The target is a small secreted protein from leotiomyceta.

Target sequence: MQYSTILAILATATSSLAAPLASAQPTWTIQDFQRTCATDGTSCNYSYAINTNDGSAATKCTYTVTGTSADPAARKAYQDVSCGNYRIGSTWSGQFGADHGFQTLSVVNGAKIVYPAYTDAQLASGGVVKPDQSYEAQPWP

Starting minibinder sequence: MSEEDLELVRKAVREKLPDYEIIALLPVDQLADNIFLFAARIRDKREPGKEVLVVATIHDSEVSIQAFFVEFRR

Predicted structure:
Amino acid sequence: MQYSTILAILATATSSLAAPLASAQPTWTIQDFQRTCATDGTSCNYSYAINTNDGSAATKCTYTVTGTSADPAARKAYQDVSCGNYRIGSTWSGQFGADHGFQTLSVVNGAKIVYPAYTDAQLASGGVVKPDQSYEAQPWP
Amino acid sequence: MSEEDLELVRKAVREKLPDYEIIALLPVDQLADNIFLFAARIRDKREPGKEVLVVATIHDSEVSIQAFFVEFRR
Repeated sequence: MQYSTILAILATATSSLAAPLASAQPTWTIQDFQRTCATDGTSCNYSYAINTNDGSAATKCTYTVTGTSADPAARKAYQDVSCGNYRIGSTWSGQFGADHGFQTLSVVNGAKIVYPAYTDAQLASGGVVKPDQSYEAQPWP
Repeated sequence: MSEEDLELVRKAVREKLPDYEIIALLPVDQLADNIFLFAARIRDKREPGKEVLVVATIHDSEVSIQAFFVEFRR
């Protein structure tokens, strides 16, 4: 479980408990992240759930982003997608090279934000990303 | 200045992820007046073919490591 190893590294990051602010931040888990794109680049469907790990039910998110063959949906920035109590945004970056593309999401409720990120390589099959990825939620704004 | 911010992020990554070497670190976005987003490509010192994407934020001058992705490249 690659993200379990990464979560263990994040757990050692919480060893910076000398900064007690980190212990006050909840961890949100993005479950079953999946981006399925049309081969002509005109659309990508997103499916995942947001689990705040506080005992409440995870919030299911599904939405479609459209693009064109010249400006593919997989590389398209978007903002203000509604998902339950959350607002979703995303940017794509090729700053590490076009074959090392990645997208960074903003997932925000009225008080907290996380920045889930996925490489194009992780998403290329259209399969569900496993293991699930978890993030320390930060104050918003 | 962004060089000062990059050094803060680099220091945090080295402290929290000592088994990794930073290959590249770049600003990604400014999400609010007080929130800056960075991405790092880091390499496992023990497995040089294993590269990971890390997302980091500066929020009111505090650095947080937000995410790891193990499969940047194998």

All structures and binding effects here are computed rather than measured, and they may be mistaken.

Variant L53I+F68H shows a predicted loss in affinity. In the starting design, binder Leu53 rests against target Phe102, while binder Phe68 only grazes target Gln133. The variant has no reliable pose, so neither mutation can be singled out. The starting design remains the parent sequence.

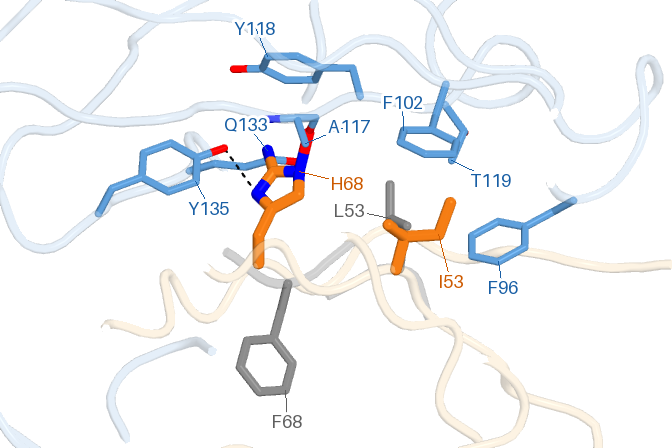
L53I+F68H near target Phe102 and Gln133, with old side chains in gray, new ones in orange and target residues in blue. In every panel, a dashed line is a polar contact in that particular model; a bond that most other predictions lack is treated as absent in the text.

With V55Q, predicted binding drops sharply. Binder Val55, on the third strand, lightly touches target Thr104, Tyr115 and Ala117, and with glutamine there the complex cannot be modelled with confidence. A longer, polar side chain may fit this space poorly. The mutation is discarded.

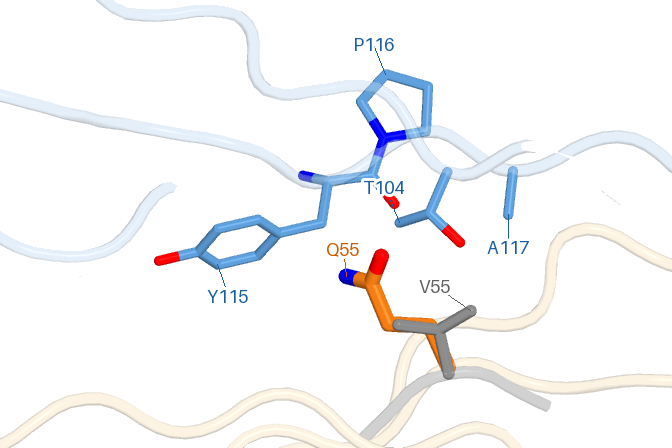
V55Q overlaid on the parent's pose, near target Thr104, Tyr115 and Ala117.

For L26I, the prediction is better binding. Binder Leu26, on the first strand, packs against target Gln95 and Phe96. Isoleucine keeps these partners and also reaches target Phe102, which plausibly outweighs the loss of a backbone hydrogen bond from binder Pro27 to target Gln95. This variant becomes the parent sequence.

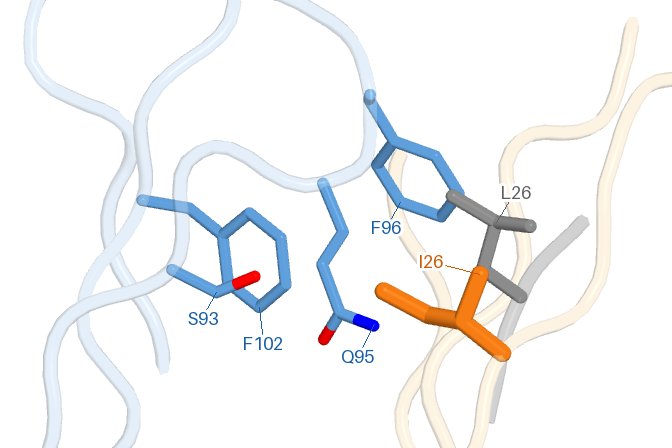
L26I with target Gln95, Phe96 and Phe102.

When the binder carries H59K, its computed affinity rises. Binder His59, on the third strand, lies against target Pro139. In a shifted pose, lysine instead hydrogen-bonds to the backbone of Pro141, the target's last residue. A long, flexible donor appears well suited to the oxygen atoms at this chain end. Lys59 is retained.

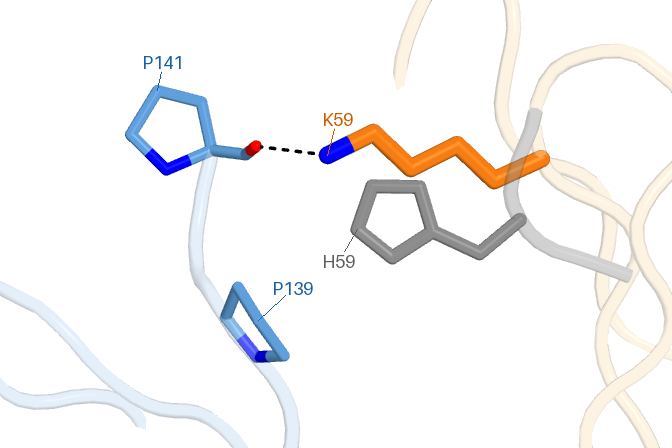
H59K with target Pro139 and Pro141.

In mutant A39Q, modelled binding is greatly diminished. Binder Ala39, on the second strand, sits against target Phe96 and Phe102, and the variant yields no dependable pose. The two rings probably leave little room for a larger, polar side chain. The parent sequence keeps alanine.

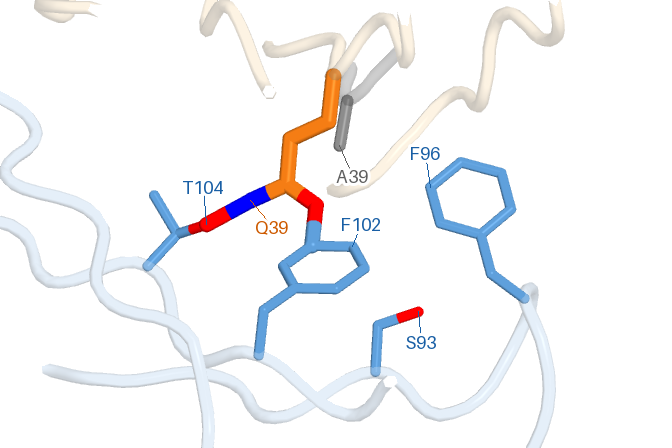
A39Q beside target Phe96 and Phe102.

The Q66E variant is predicted to underperform the parent sequence by a wide margin. Binder Gln66, on the fourth strand, hydrogen-bonds to the backbones of target Tyr115 and Glu136 and packs against target Tyr115 and Tyr135. With glutamate the pose shifts: the Glu136 backbone bond persists and a bond to target Gln138 forms, but the tyrosine contacts disappear. The new negative charge also lies close to that of Glu136, so repulsion probably adds to the loss. Gln66 stays.

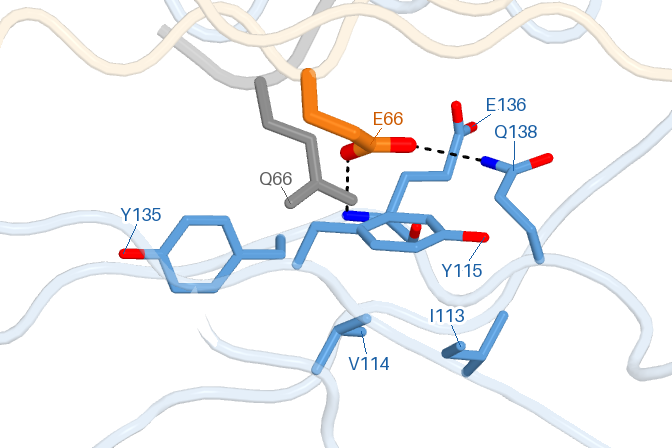
Q66E among target Tyr115, Tyr135, Glu136 and Gln138.

Variant L25E+I26L shows a large predicted loss in affinity, and its placement on the target is uncertain. In the parent sequence, binder Leu25 brushes target Phe96, and binder Ile26 contacts target Gln95, Phe96 and Phe102. The variant undoes an earlier gain and introduces a charge near a hydrophobic patch, but the share of each is unresolved. Neither mutation is kept.

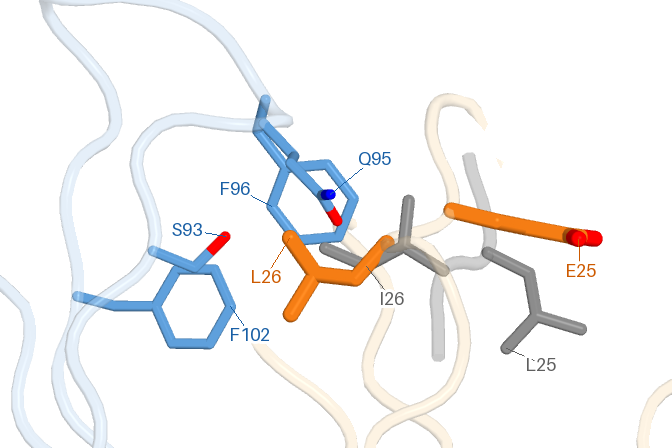
L25E+I26L overlaid on the parent's pose, near target Gln95, Phe96 and Phe102.

With L31F+R41H, predicted binding goes up. On the binder's first strand, Phe31 keeps the contacts leucine makes with target Tyr115 and Trp140 and adds target Ser106. On the second, His41 keeps arginine's contact with target Phe96 and adds target His100.

The pose also shifts. Binder Glu51 gains a hydrogen bond to target His100, binder Val70 and Glu71 engage target Thr119, and binder Val55 loses its packing on target Thr104. Both new rings meet aromatic partners, which may help, although their effects cannot be separated. The pair is carried forward.

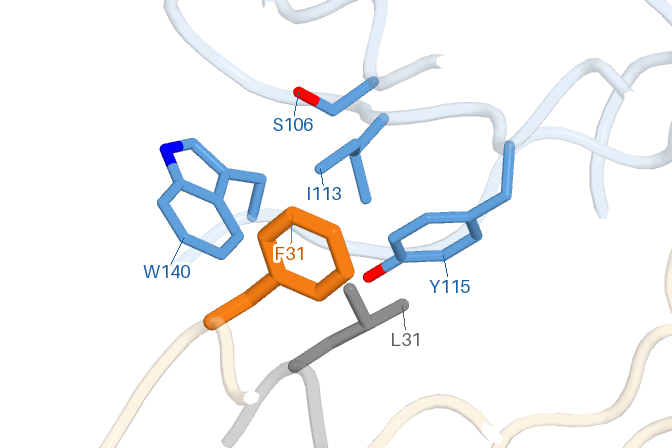
L31F with target Ser106, Tyr115 and Trp140.

For V55Q on this updated parent sequence, the prediction is much worse binding. Binder Val55 makes only glancing contact with target Thr104 and Ala117. Glutamine hydrogen-bonds to Thr104 and to the backbone of target Tyr115, but the pose moves and binder Val28 loses contact with target Phe102. The new bonds apparently do not repay the cost of accommodating the larger side chain. Valine is kept.

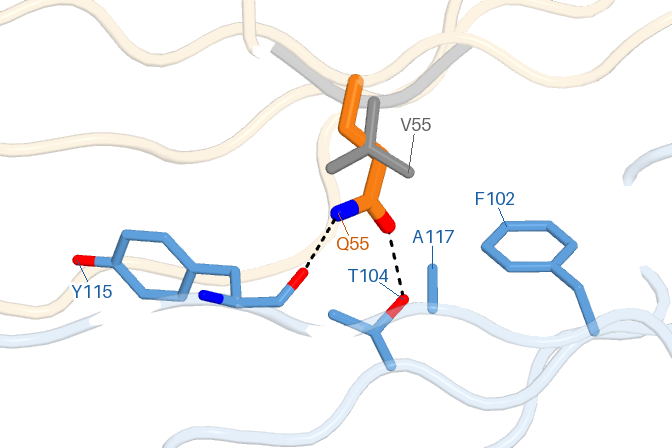
V55Q with target Phe102, Thr104, Tyr115 and Ala117.

When the binder carries E15M+L53W, its computed affinity falls steeply, and no convincing complex emerges. Binder Glu15, in the helix, has no stable target contact, whereas binder Leu53 packs against target Phe102 and Thr119. Tryptophan could crowd that site, but an effect of the methionine cannot be excluded. Both mutations are dropped.

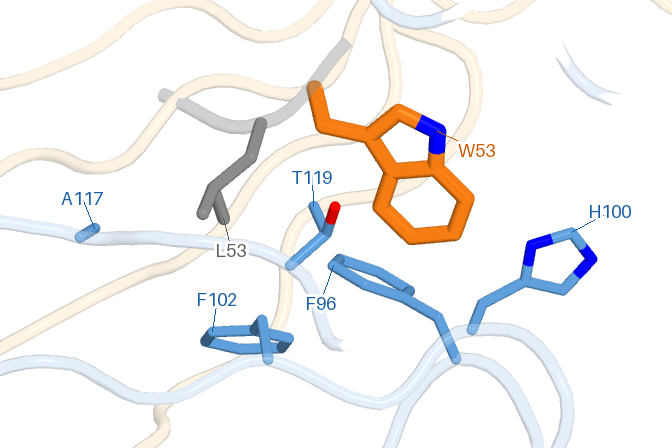
L53W near target Phe102 and Thr119.

In mutant F69Y, modelled binding is roughly preserved. Phe69, in a binder loop, scarcely reaches target Leu10. Tyrosine hydrogen-bonds to the backbone of target Ala117 and packs against that residue and target Gln133 and Tyr135, while binder Val70 loses contact with target Thr119. The gains and the loss may offset each other, and the parent sequence is unchanged.

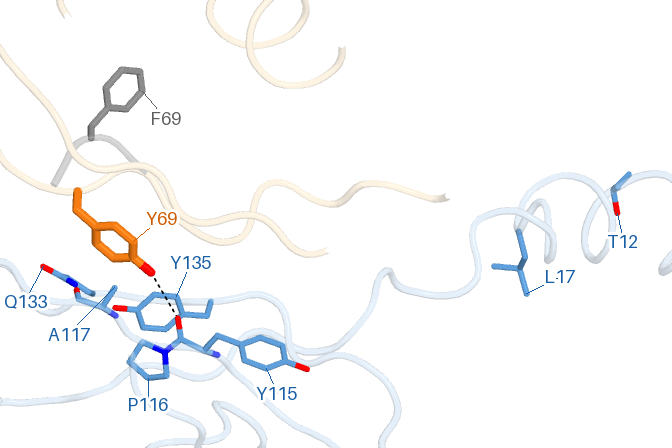
F69Y with target Ala117, Gln133 and Tyr135.

The A12L variant is predicted to underperform the parent sequence. Neither side chain at this position in the binder's helix makes lasting contact with the target. Elsewhere, binder Lys59 gains a hydrogen bond to the backbone of target Pro139, and binder Arg73 loses a salt bridge with target Asp99. These indirect changes do not clearly explain the result. Ala12 is retained.

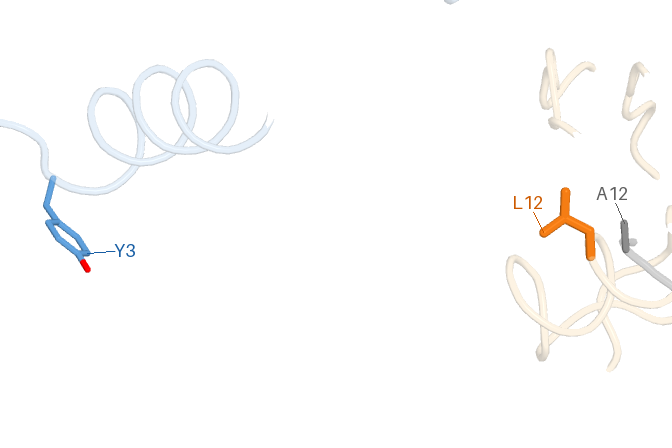
A12L with target Tyr3.

Variant D29K+V70I shows a predicted gain in affinity. On the binder's first strand, Asp29 hydrogen-bonds to target Thr91, which lysine only skims. In the binder's final loop, Ile70 keeps valine's contacts with target Thr119 and Gln122 and extends to target Ala117. The added packing is a possible source of the gain, but neither mutation is tested alone. Both enter the parent sequence.

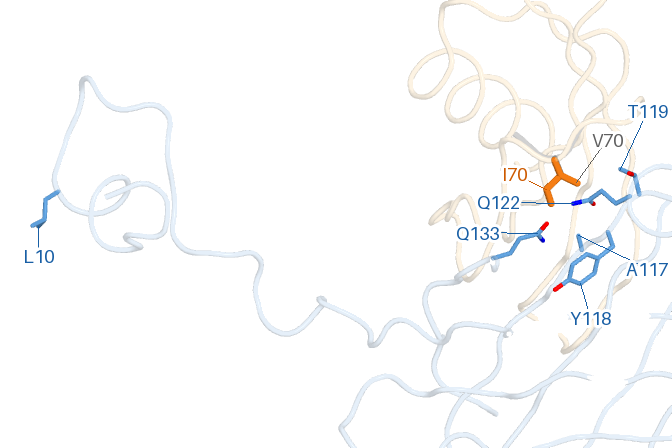
V70I with target Ala117, Thr119 and Gln122.

With F68P, predicted binding goes up. Binder Phe68 has no persistent target contact, whereas proline packs against target Gln133 and Tyr135. As the pose adjusts, binder Lys59 and Gln66 regain hydrogen bonds to the backbones of target Pro141 and Tyr115, respectively, and binder Val28 meets target Thr91. Binder Leu53 parts from target Thr119, and binder Ala67 from target Tyr135. Proline restricts the backbone and may hold this loop in a better-fitting shape. It is carried forward.

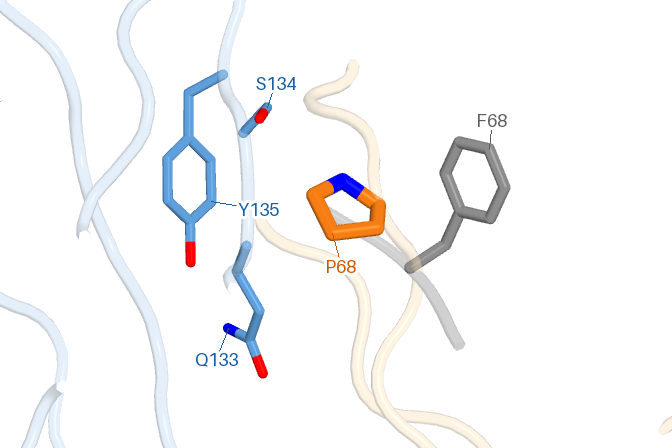
F68P with target Gln133, Ser134 and Tyr135.

For V55Q in the Pro68 background, the prediction is much worse binding. Binder Val55 again lies just within reach of target Thr104, Tyr115 and Ala117, and glutamine leaves the binder without a well-defined pose. The same result in different backgrounds suggests a real constraint at this site, despite valine's faint contacts. The mutation is rejected.

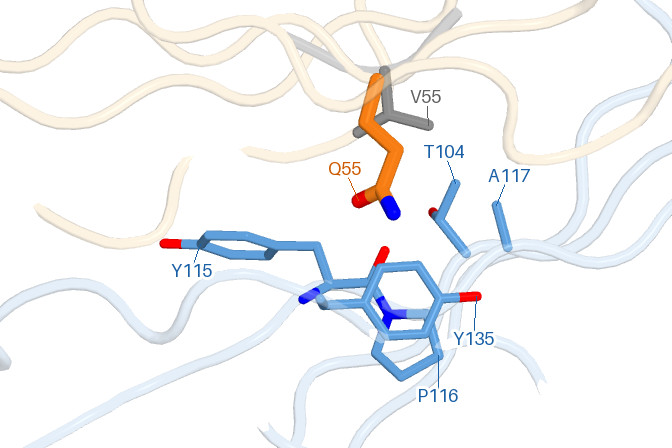
V55Q overlaid on the parent's pose, near target Thr104, Tyr115, Ala117 and Tyr135.

When the binder carries A32R+I35Y, its computed affinity rises. Binder Ala32, on the first strand, makes no steady target contact, but arginine reaches the backbone of target Pro141 with a hydrogen bond. On the binder's second strand, Tyr35 preserves isoleucine's packing against target Trp140 and adds a hydrogen bond to target Tyr115.

Binder Phe31 also gains contact with target Ile113, and binder Lys59 bonds to the backbone of target Pro139. Binder Val28 and Pro68 lose their packing on target Thr91 and Gln133, respectively. Either mutation, or both, may strengthen the hold around the target's C-terminus. The variant becomes the parent sequence.

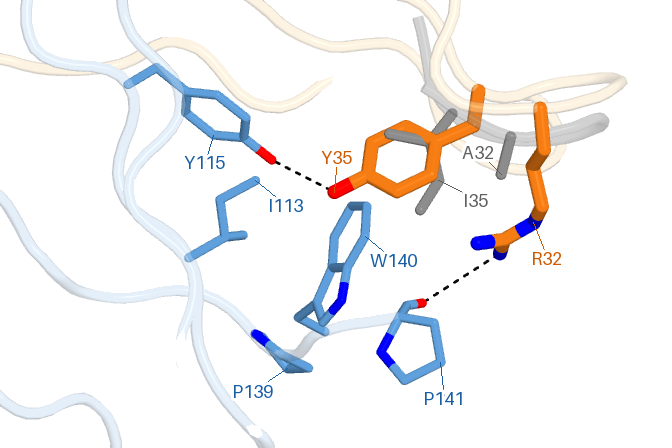
A32R+I35Y with target Tyr115, Pro139, Trp140 and Pro141.

In mutant R74H, modelled binding is essentially preserved. Arg74, the binder's last residue, forms a salt bridge with target Asp99, while histidine makes no sustained contact. Binder Pro68 regains target Gln133, and binder Gln66 loses its bond to the backbone of target Tyr115 and its packing on target Tyr135. The salt bridge seems to contribute little, perhaps because it sits at a flexible chain end. The parent sequence keeps arginine.

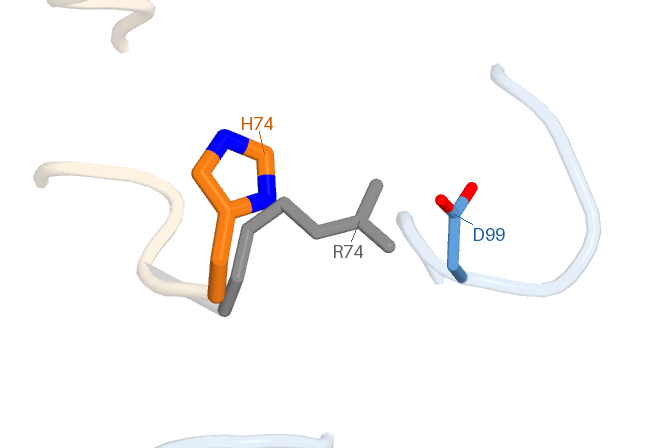
R74H with target Asp99.

The best design overall combines L26I+D29K+L31F+A32R+I35Y+R41H+H59K+F68P+V70I. It is predicted to bind far better than the starting design, and its interface is modelled with confidence.

Final sequence: MSEEDLELVRKAVREKLPDYEIIALIPVKQFRDNYFLFAAHIRDKREPGKEVLVVATIKDSEVSIQAPFIEFRR

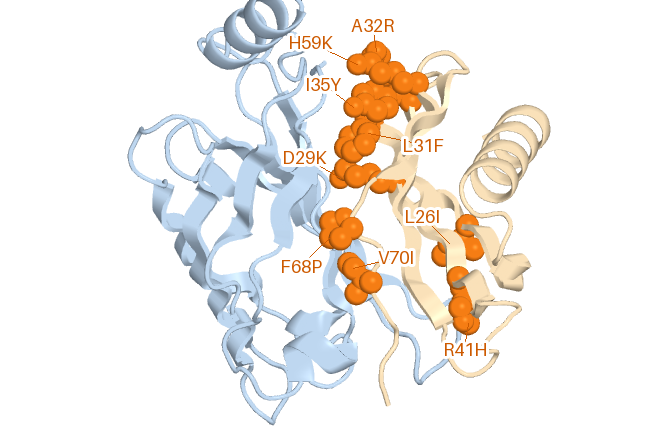
The final complex, with the target in pale blue, the binder in pale orange and side chains that differ from the start as orange spheres.

The predictions favor a binder sheet that covers two aromatic regions of the target. At target Phe96 and Phe102, they favor compact hydrophobic side chains: binder Ala24, Ile26, Val28, Ala39 and Leu53. Binder His41, Glu51 and Phe72 border this patch at target His100. At target Tyr115 and Trp140, the preferred design places aromatic rings at binder positions 31 and 35, supported by Leu37 and Thr57.

Around these regions, the predictions favor long, positively charged donors near the target's terminal backbone, as with binder Lys59 and Arg32. They also favor neutral glutamine at binder position 66 and proline at 68, both against target Tyr135, with binder Ile70 against target Ala117. Of these choices, Ile26, Lys59 and Pro68 are the gains supported by single mutations.

The predictions disfavor glutamine in place of binder Ala39 or Val55 and a negative charge beside target Glu136. Variants that replace binder Leu53 or put glutamate at binder position 25 also fare poorly, though only as double mutants. Added hydrogen bonds are not expected to help on their own when existing packing is lost in exchange.